# Nanobody mutations against Bacillus subtilis YpbS

The target is the uncharacterized protein YpbS from Bacillus subtilis.

Target sequence: MSEVHKAISAHSSKQHEHIKAFMRLENMRELAIEEAVAKCRNDEPYTTDAINEITEQMNQLAKKGIVPTRRLVSKEMVREYVSRM

Starting nanobody, numbered sequentially along the chain: EVQLLESGGGLVQPGGSLRLSCAASGFIFGLYAMSWVRQAPGKGPEWVSGISAVGGLTYYADSVKGRFTISRDNSKNTLYLQMNSLRAEDTAVYYCARTQFFPSPNPEEHDYRGQGTLVTVSS

Predicted starting complex, target first:
């Protein structure tokens, strides 16, 4: 294997792991959103703090690679989403 | 480059069903929320449905709730819209659209959309 081929393979593997880390956080964030949505639908108290802790971690990853940023989620956004479920 | 290619449109009778597909390429599909937007002749674009990047959160315009189902297969880079109980007012060109932000019913927040597929509902 050439030095160029080895360098490309290492770069591709690092991007793959970076994307996997982001996707795991995205899954966790979606589950946290579902929890807030369920509470909102039932007129129960809720916050978006858990959602946004994950969102900030995802945005830190976005500084390092080719993954997108995510918007912080407000309680108003959760209400809007519930109205369109 | 980002490409979105819609298919599955056609002529169908009222009460019929169609399944639209959108093949995505040129970006990492699973990182983006997606929407369907439609445009009837002589009208502005109307947001129809949206789905989160992972696919666990779906939402719909009131006009299609209970009749349409959005889904995605991230392993195939494909977005779907199952349309049931079609009505004449569903006649439009249907576009899939990508958004950087989850979820966005506002067409101005969609950064790319495809060329569209025509759905005609007529008896």
């Amino acid at each position: 294997m050439s030095e160029v081929h080895k360098a490309i393979s290492a770069h591709s593997s690092k991007q793959h792991e970076h994307i996997k880390a982001f996707m795991r956080l995205e899954n966790m964030r979606e589950l946290a959103i579902e929890e807030a949505v369920a509470k909102c639908r039932n007129d129960e108290p809720y916050t978006t703090d858990a959602i946004n802790e994950i969102t900030e971690q995802m945005n830190q990853l976005a500084k390092k690679g080719i993954v997108p940023t995510r918007r912080l989620v407000s309680k108003e956004m959760v209400r809007e989403y519930v109205s369109r479920m | 480059e980002v490409q979105l290619l819609e298919s599955g449109g056609g002529l169908v009778q009222p009460g019929g069903s169609l399944r639209l597909s959108c093949a995505a390429s040129g970006f990492i599909f699973g990182l983006y929320a997606m929407s369907w937007v439609r445009q009837a002749p002589g009208k502005g674009p109307e947001w129809v449905s949206g789905i989160s990047a992972v696919g666990g959160l779906t939402y719909y315009a009131d006009s299609v709730k209970g009749r349409f189902t959005i889904s995605r297969d991230n392993s195939k880079n494909t977005l779907y819209l199952q349309m049931n109980s079609l009505r004449a007012e569903d006649t439009a060109v249907y576009y899939c659209a990508r958004t950087q932000f989850f979820p966005s019913p506002n067409p101005e927040e969609h950064d790319y959309r495809g060329q569209g597929t025509l759905v005609t509902v007529s008896s």

All structures and mutation effects here are computed predictions, not measurements.

## 1. Ile28→Tyr

In the binder's CDR1, Ile28 rests against target Ile19. What does tyrosine do in its place?

Result: The predicted effect is probably negative, and the starting design stays. Tyr28 reaches target Ile66 as well as Ile19, but nearby contacts with target Val67 and Pro68 disappear, perhaps because the ring displaces the loop.

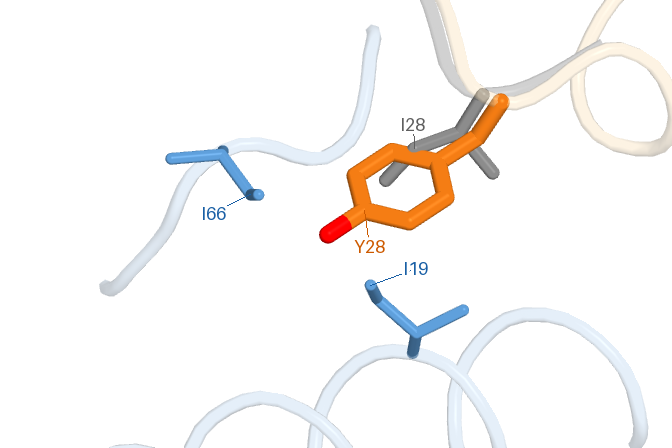
Ile28→Tyr beside target Ile19 and Ile66, with the old side chain gray, the new one orange and target residues blue. Each close-up shows one of several predicted models, with close polar atoms joined by dashes; the text follows the consensus of the predictions, so the two can differ.

## 2. Val54→Asn

Val54 in CDR2 touches target Glu26, Asn27 and Glu30, and its backbone hydrogen-bonds to Glu30. How does polar asparagine compare?

Result: It is predicted to be tolerated, with no gain, so valine stays. Asn54 hydrogen-bonds to target Asn27 and Glu30, which may offset the packing it gives up.

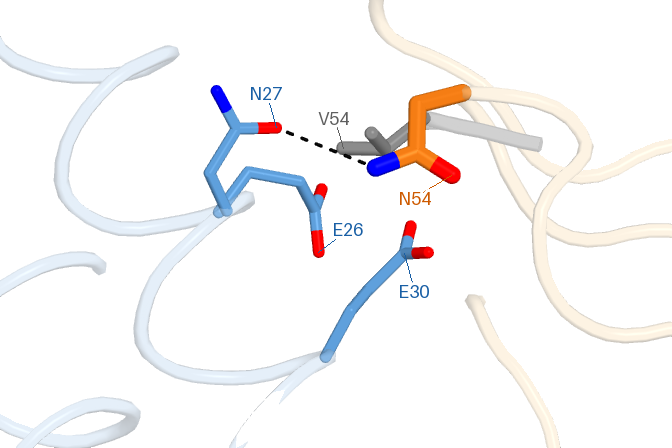
Val54→Asn with target Glu26, Asn27 and Glu30.

## 3. Val54→Lys

What if the same valine, lying against acidic target Glu26 and Glu30, becomes lysine?

Result: The mutation is predicted to be damaging. Lys54 lies along target Met23, Glu26 and Asn27 without forming a salt bridge. Unlike valine and asparagine, it has no hydrogen bond to Glu30, a plausible cause.

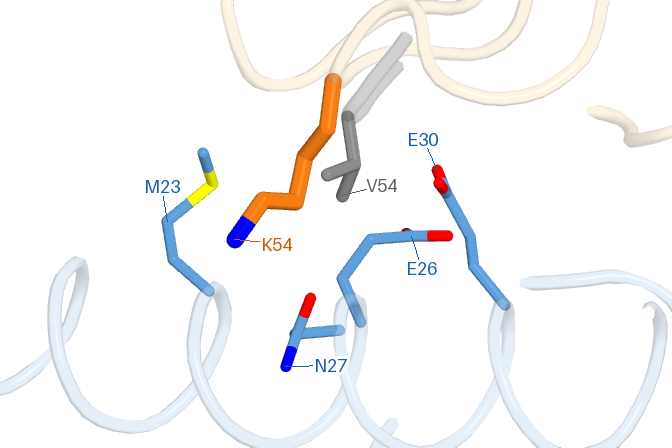
Val54→Lys with target Met23, Glu26, Asn27 and Glu30.

## 4. Phe102→Asp

Phe102 in CDR3 leans on target Ile33 and Tyr81. What comes of trading its ring for a small acid?

Result: The predicted effect is positive, and this mutant becomes the running best. Asp102 forms a salt bridge with target Arg29, which apparently outweighs the lost hydrophobic contacts.

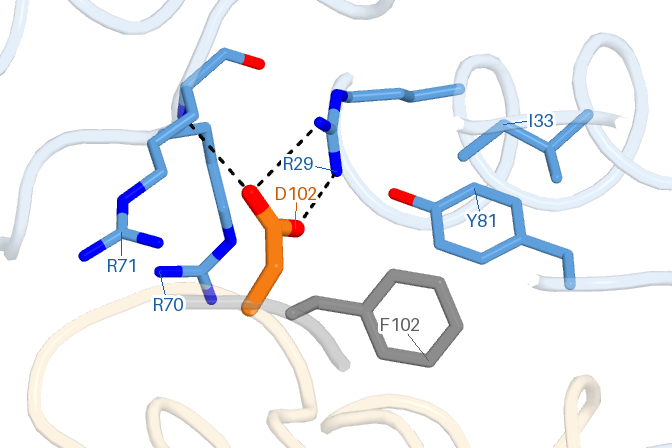
Phe102→Asp with target Arg29, Ile33 and Tyr81.

## 5. Asp102→Tyr

Binder Asp102 now pairs with target Arg29. How does tyrosine fare there?

Result: It is predicted to be severely damaging. Tyr102 touches target Met77 and Tyr81, but the salt bridge is gone. Both aromatic residues trail aspartate, suggesting that ring packing from this position is worth less than the charge pair.

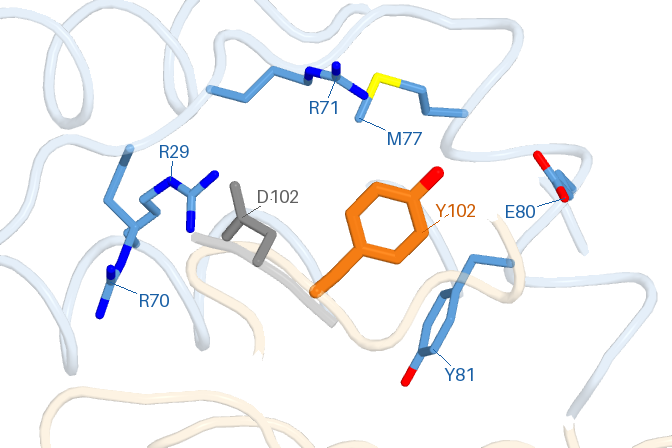
Asp102→Tyr with target Arg29, Met77 and Tyr81.

## 6. Asp102→Gly + Pro103→Phe + Asn106→Tyr

In CDR3, Asp102 holds target Arg29, while Pro103 and Asn106 make no lasting contact. What happens with glycine, phenylalanine and tyrosine in their places?

Result: The combination is predicted to be advantageous, and all three mutations carry forward. Gly102 only grazes the target, but Phe103 settles against target Ile33, Val73, Met77 and Tyr81, and Tyr106 against Met77 and Glu80. Covering this largely hydrophobic patch probably repays the lost salt bridge, though no single mutation can be credited.

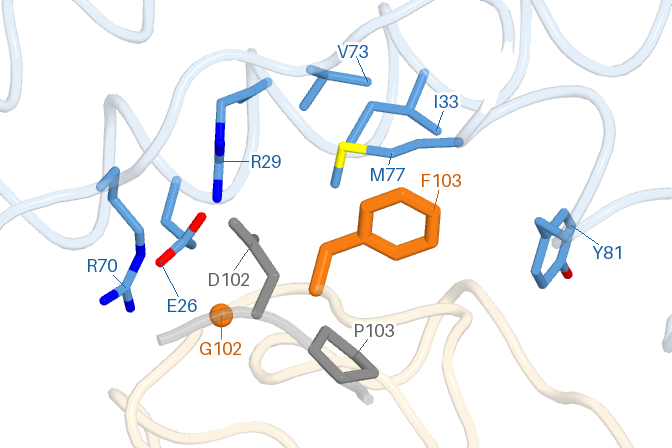
Pro103→Phe + Asp102→Gly with target Arg29, Ile33, Val73, Met77 and Tyr81.

## 7. Ala53→Pro + Pro105→Leu + His110→Phe

Binder Ala53 touches target Glu26 and bonds to Glu30 through its backbone. Binder Pro105 meets target Met77, Glu80, Tyr81 and Arg84, while His110 has no stable partner. What do these three replacements bring?

Result: Their predicted effect is negative. Leu105 keeps the same partners and Phe110 finds none. Pro53, lacking a backbone NH, loses the Glu30 bond, and binder Phe103 leaves target Val73 and Met77. Either loss could contribute.

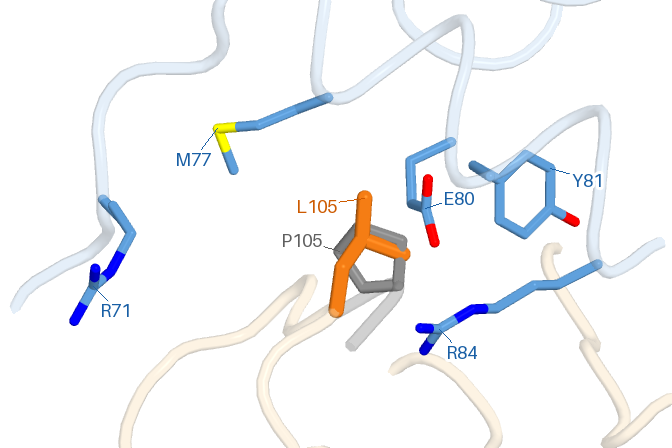
Pro105→Leu with target Met77, Glu80, Tyr81 and Arg84.

## 8. Phe103→Met

Binder Phe103 covers target Ile33, Val73, Met77 and Tyr81. How does flexible methionine compare?

Result: The swap is predicted to be damaging. Met103 retains only Ile33 and Tyr81, suggesting that the broad ring spans this patch better than a slender chain.

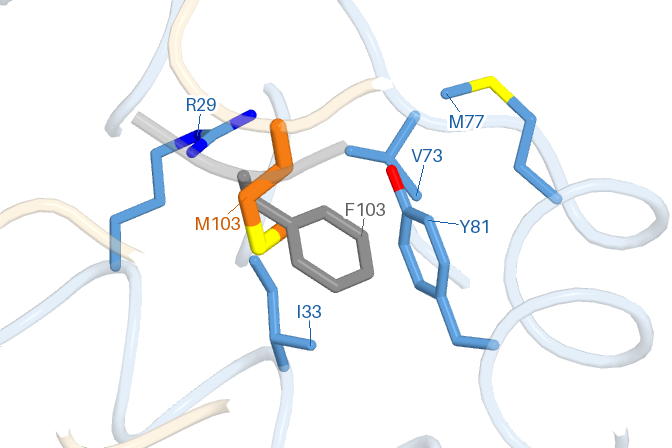
Phe103→Met with target Ile33, Val73, Met77 and Tyr81.

## 9. Gly30→Trp

Gly30 in CDR1 has no consistent contact with the target. What does tryptophan do there?

Result: The predicted effect is strongly negative, and the binder can no longer be placed reliably. No contacts are available to explain this, though the loop may need glycine's small size or flexibility.

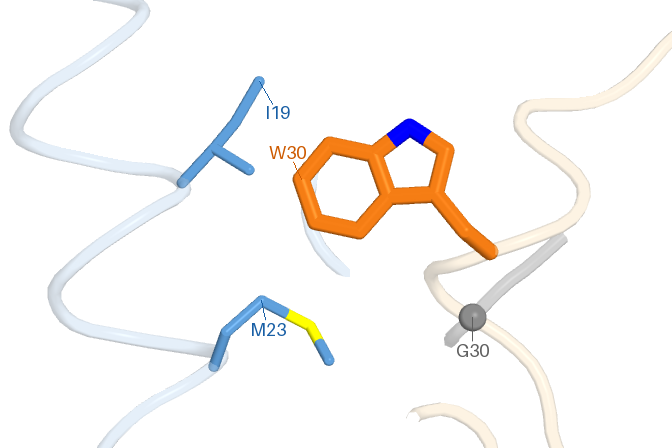
Gly30→Trp with target Ile19 and Met23.

## 10. Gly56→Glu

The backbone of Gly56 in CDR2 hydrogen-bonds to target Glu30. What follows from making it glutamate?

Result: This is predicted to be highly damaging. Glu56 keeps the bond but lies against target Glu30 and Glu34, with its charge close to the latter. Repulsion is the likely cost.

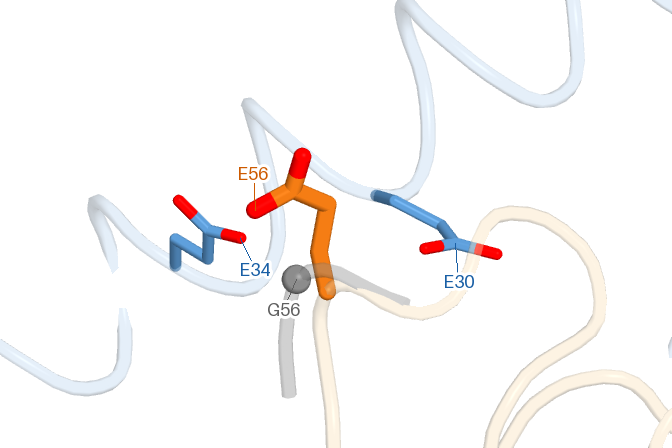
Gly56→Glu with target Glu30 and Glu34.

## 11. Gln100→Asp

Gln100 in CDR3 just brushes target Arg70. How does an acid fare here?

Result: The predicted effect is negative. Asp100 only skims target Pro68, Thr69 and Arg70, forming no salt bridge. Binder Ser104 also loses its hydrogen bond to target Arg71, which may contribute.

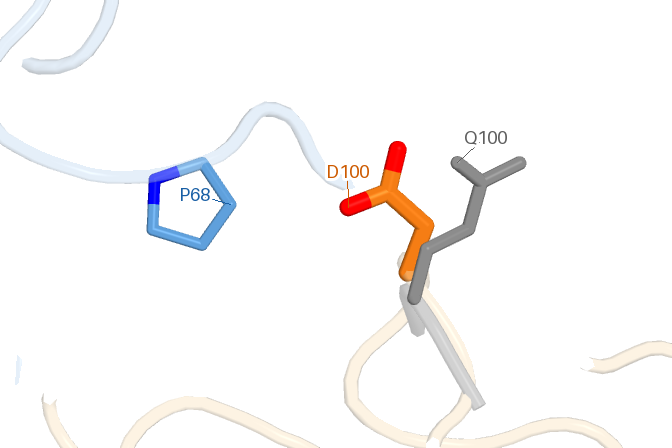
Gln100→Asp with target Pro68.

## 12. Tyr32→Phe + Pro105→Leu + Pro107→Glu

Binder Tyr32 grazes target Pro68, Pro105 sits on target Met77, Glu80 and Tyr81, and both Pro105 and Pro107 contact target Arg84. What if all three change?

Result: The mutant is predicted to be very damaging. Leu105 gains target Ile33, Val73 and Val78 but loses its backbone bond to Arg84, which Glu107 hardly reaches. Phe32 has no stable contact. Binder Phe103 loses Val73, so removing both prolines may rearrange CDR3, although the three effects cannot be separated.

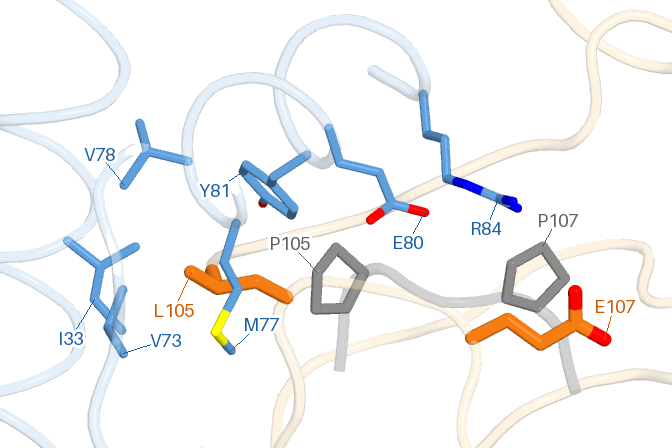
Pro105→Leu + Pro107→Glu with target Ile33, Val73, Met77, Val78, Tyr81 and Arg84.

## 13. Thr58→Met + Phe101→Trp + Phe103→Arg

Binder Thr58 bonds through its backbone to target Tyr81, Phe101 lies against target Arg71, and Phe103 covers the hydrophobic patch. What do methionine, tryptophan and arginine do together?

Result: Their predicted effect is strongly negative, leaving no trustworthy binding arrangement. Putting a charge at position 103, over nonpolar surface, is a reasonable suspect, but the other mutations may share the blame.

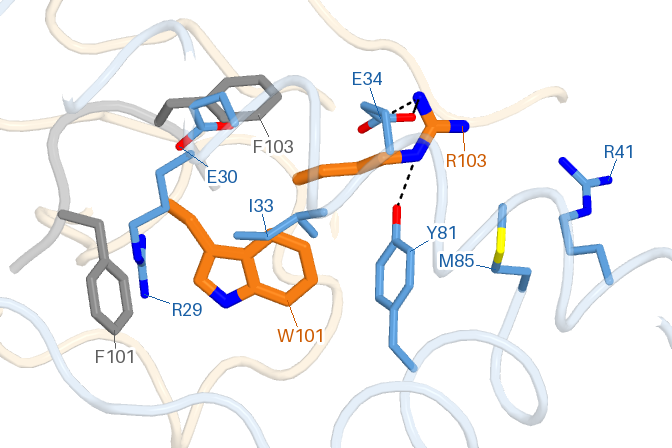
Phe103→Arg + Phe101→Trp near target Arg29, Glu30, Ile33 and Tyr81, with the old binder overlaid on the new pose.

## 14. Thr58→Phe + Phe101→Tyr + Tyr106→Arg

Binder Thr58 and Phe101 contact target Tyr81 and Arg71 respectively, and Tyr106 rests on target Met77 and Glu80. How does this trio of replacements fare?

Result: It is predicted to be damaging. Phe58 and Tyr101 preserve the old contacts. Arg106 forms a salt bridge with Glu80 but leaves Met77 and approaches the positive Arg71, which loses its bond to binder Ser104. Those costs may outweigh the new pair, though Arg106 is not tested alone.

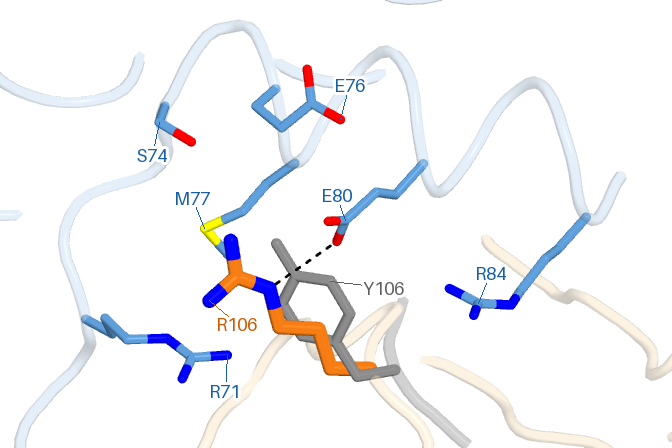
Tyr106→Arg with target Arg71, Met77 and Glu80.

## 15. Gly55→Leu

Gly55 in CDR2 makes only glancing contact with target Glu30. What does leucine do there?

Result: The predicted effect is negative. Leu55 meets the target's Asn27, Glu30 and Leu31 and adds a backbone bond to Glu30. However, the binder shifts, and its Ile28, Ala53 and Val54 lose contacts, suggesting that the bulk fits only at their expense.

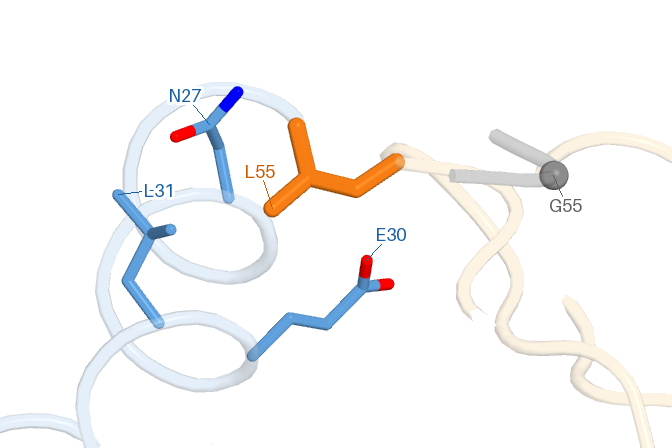
Gly55→Leu near target Asn27, Glu30 and Leu31, with the old binder overlaid on the new pose.

## 16. Phe101→Glu

The ring of binder Phe101 lies against target Arg71. What happens with glutamate instead?

Result: The mutation is predicted to be advantageous and joins the running best. Glu101 stays against Arg71 and adds a hydrogen bond to its backbone. That bond probably helps, as may the positive surroundings, although no salt bridge appears.

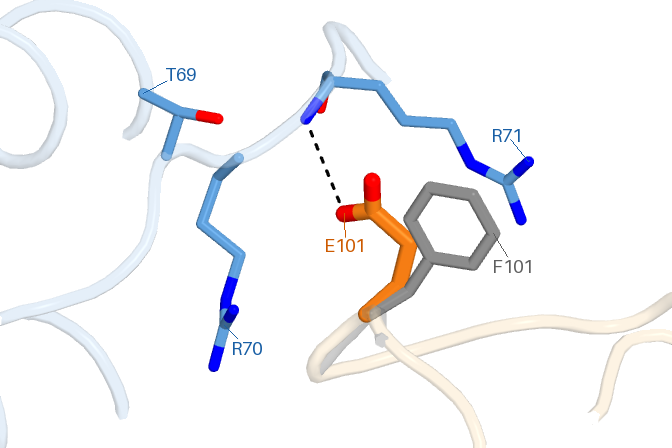
Phe101→Glu with target Thr69, Arg70 and Arg71.

## 17. Ser52→Asn

Ser52 in CDR2 hydrogen-bonds to target Glu30. How does asparagine, another donor, compare?

Result: The predicted effect is sharply negative. Asn52 keeps the bond, and binder Glu101 gains a salt bridge with target Arg29. Yet binder Ala53 and Val54 come off target Glu26, and Trp47 off target Arg84. The larger side chain may disturb a close fit around Glu30.

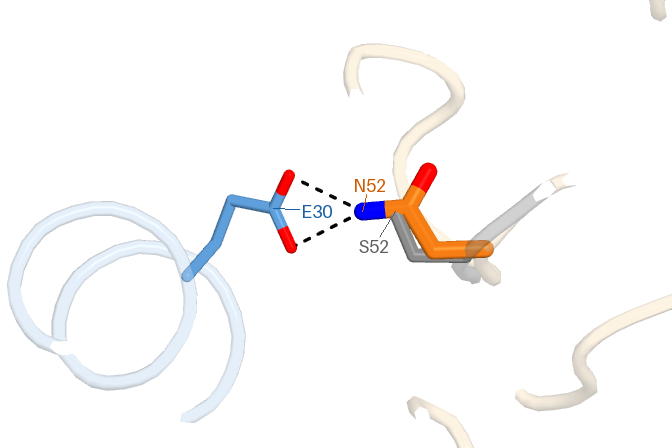
Ser52→Asn with target Glu30.

## Which design comes out best?

The overall best carries Phe101→Glu + Phe102→Gly + Pro103→Phe + Asn106→Tyr. Relative to the start, their predicted effect is strongly positive, and the interface is modelled with confidence.

Final sequence: EVQLLESGGGLVQPGGSLRLSCAASGFIFGLYAMSWVRQAPGKGPEWVSGISAVGGLTYYADSVKGRFTISRDNSKNTLYLQMNSLRAEDTAVYYCARTQEGFSPYPEEHDYRGQGTLVTVSS

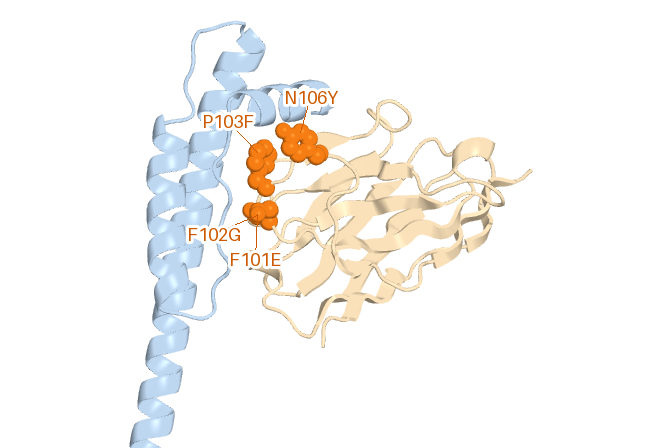
The whole final complex, with the target pale blue, the binder pale orange and side chains that differ from the start as orange spheres.

## What does YpbS want from a binder?

The predictions favor a compact CDR2 around target Glu30, held by binder Ser52 and the backbones of Ala53, Val54 and Gly56, with Leu57 alongside. Position 54 accepts valine or asparagine, while positions 52, 55 and 56 do better with their small original residues.

In CDR3, they favor phenylalanine at 103 over target Ile33, Val73, Met77 and Tyr81, with binder Pro105 and Tyr106 extending the contact along the helix. Glutamate is preferred to phenylalanine at 101, where it joins binder Ser104 and Glu109 around target Arg71. Position 102 does better as aspartate than as either aromatic tried, and can be glycine alongside Phe103 and Tyr106.

The best model also keeps the binder's hydrophobic Ile28 and Leu31 on target Ile19, Phe22, Met23 and Pro68, and its Trp47, Tyr59, Tyr60, Lys65 and Pro107 around target Arg84.

The predictions disfavor bulk at binder Gly30 or Gly55, lysine at 54, aspartate at 100 and an acid beside target Glu34. Combined mutants also caution against arginine at 103 or 106 and against replacing Pro105 and Pro107 together. A nearby opposite charge or an added contact is no guarantee of predicted gain, especially when established contacts are lost in exchange.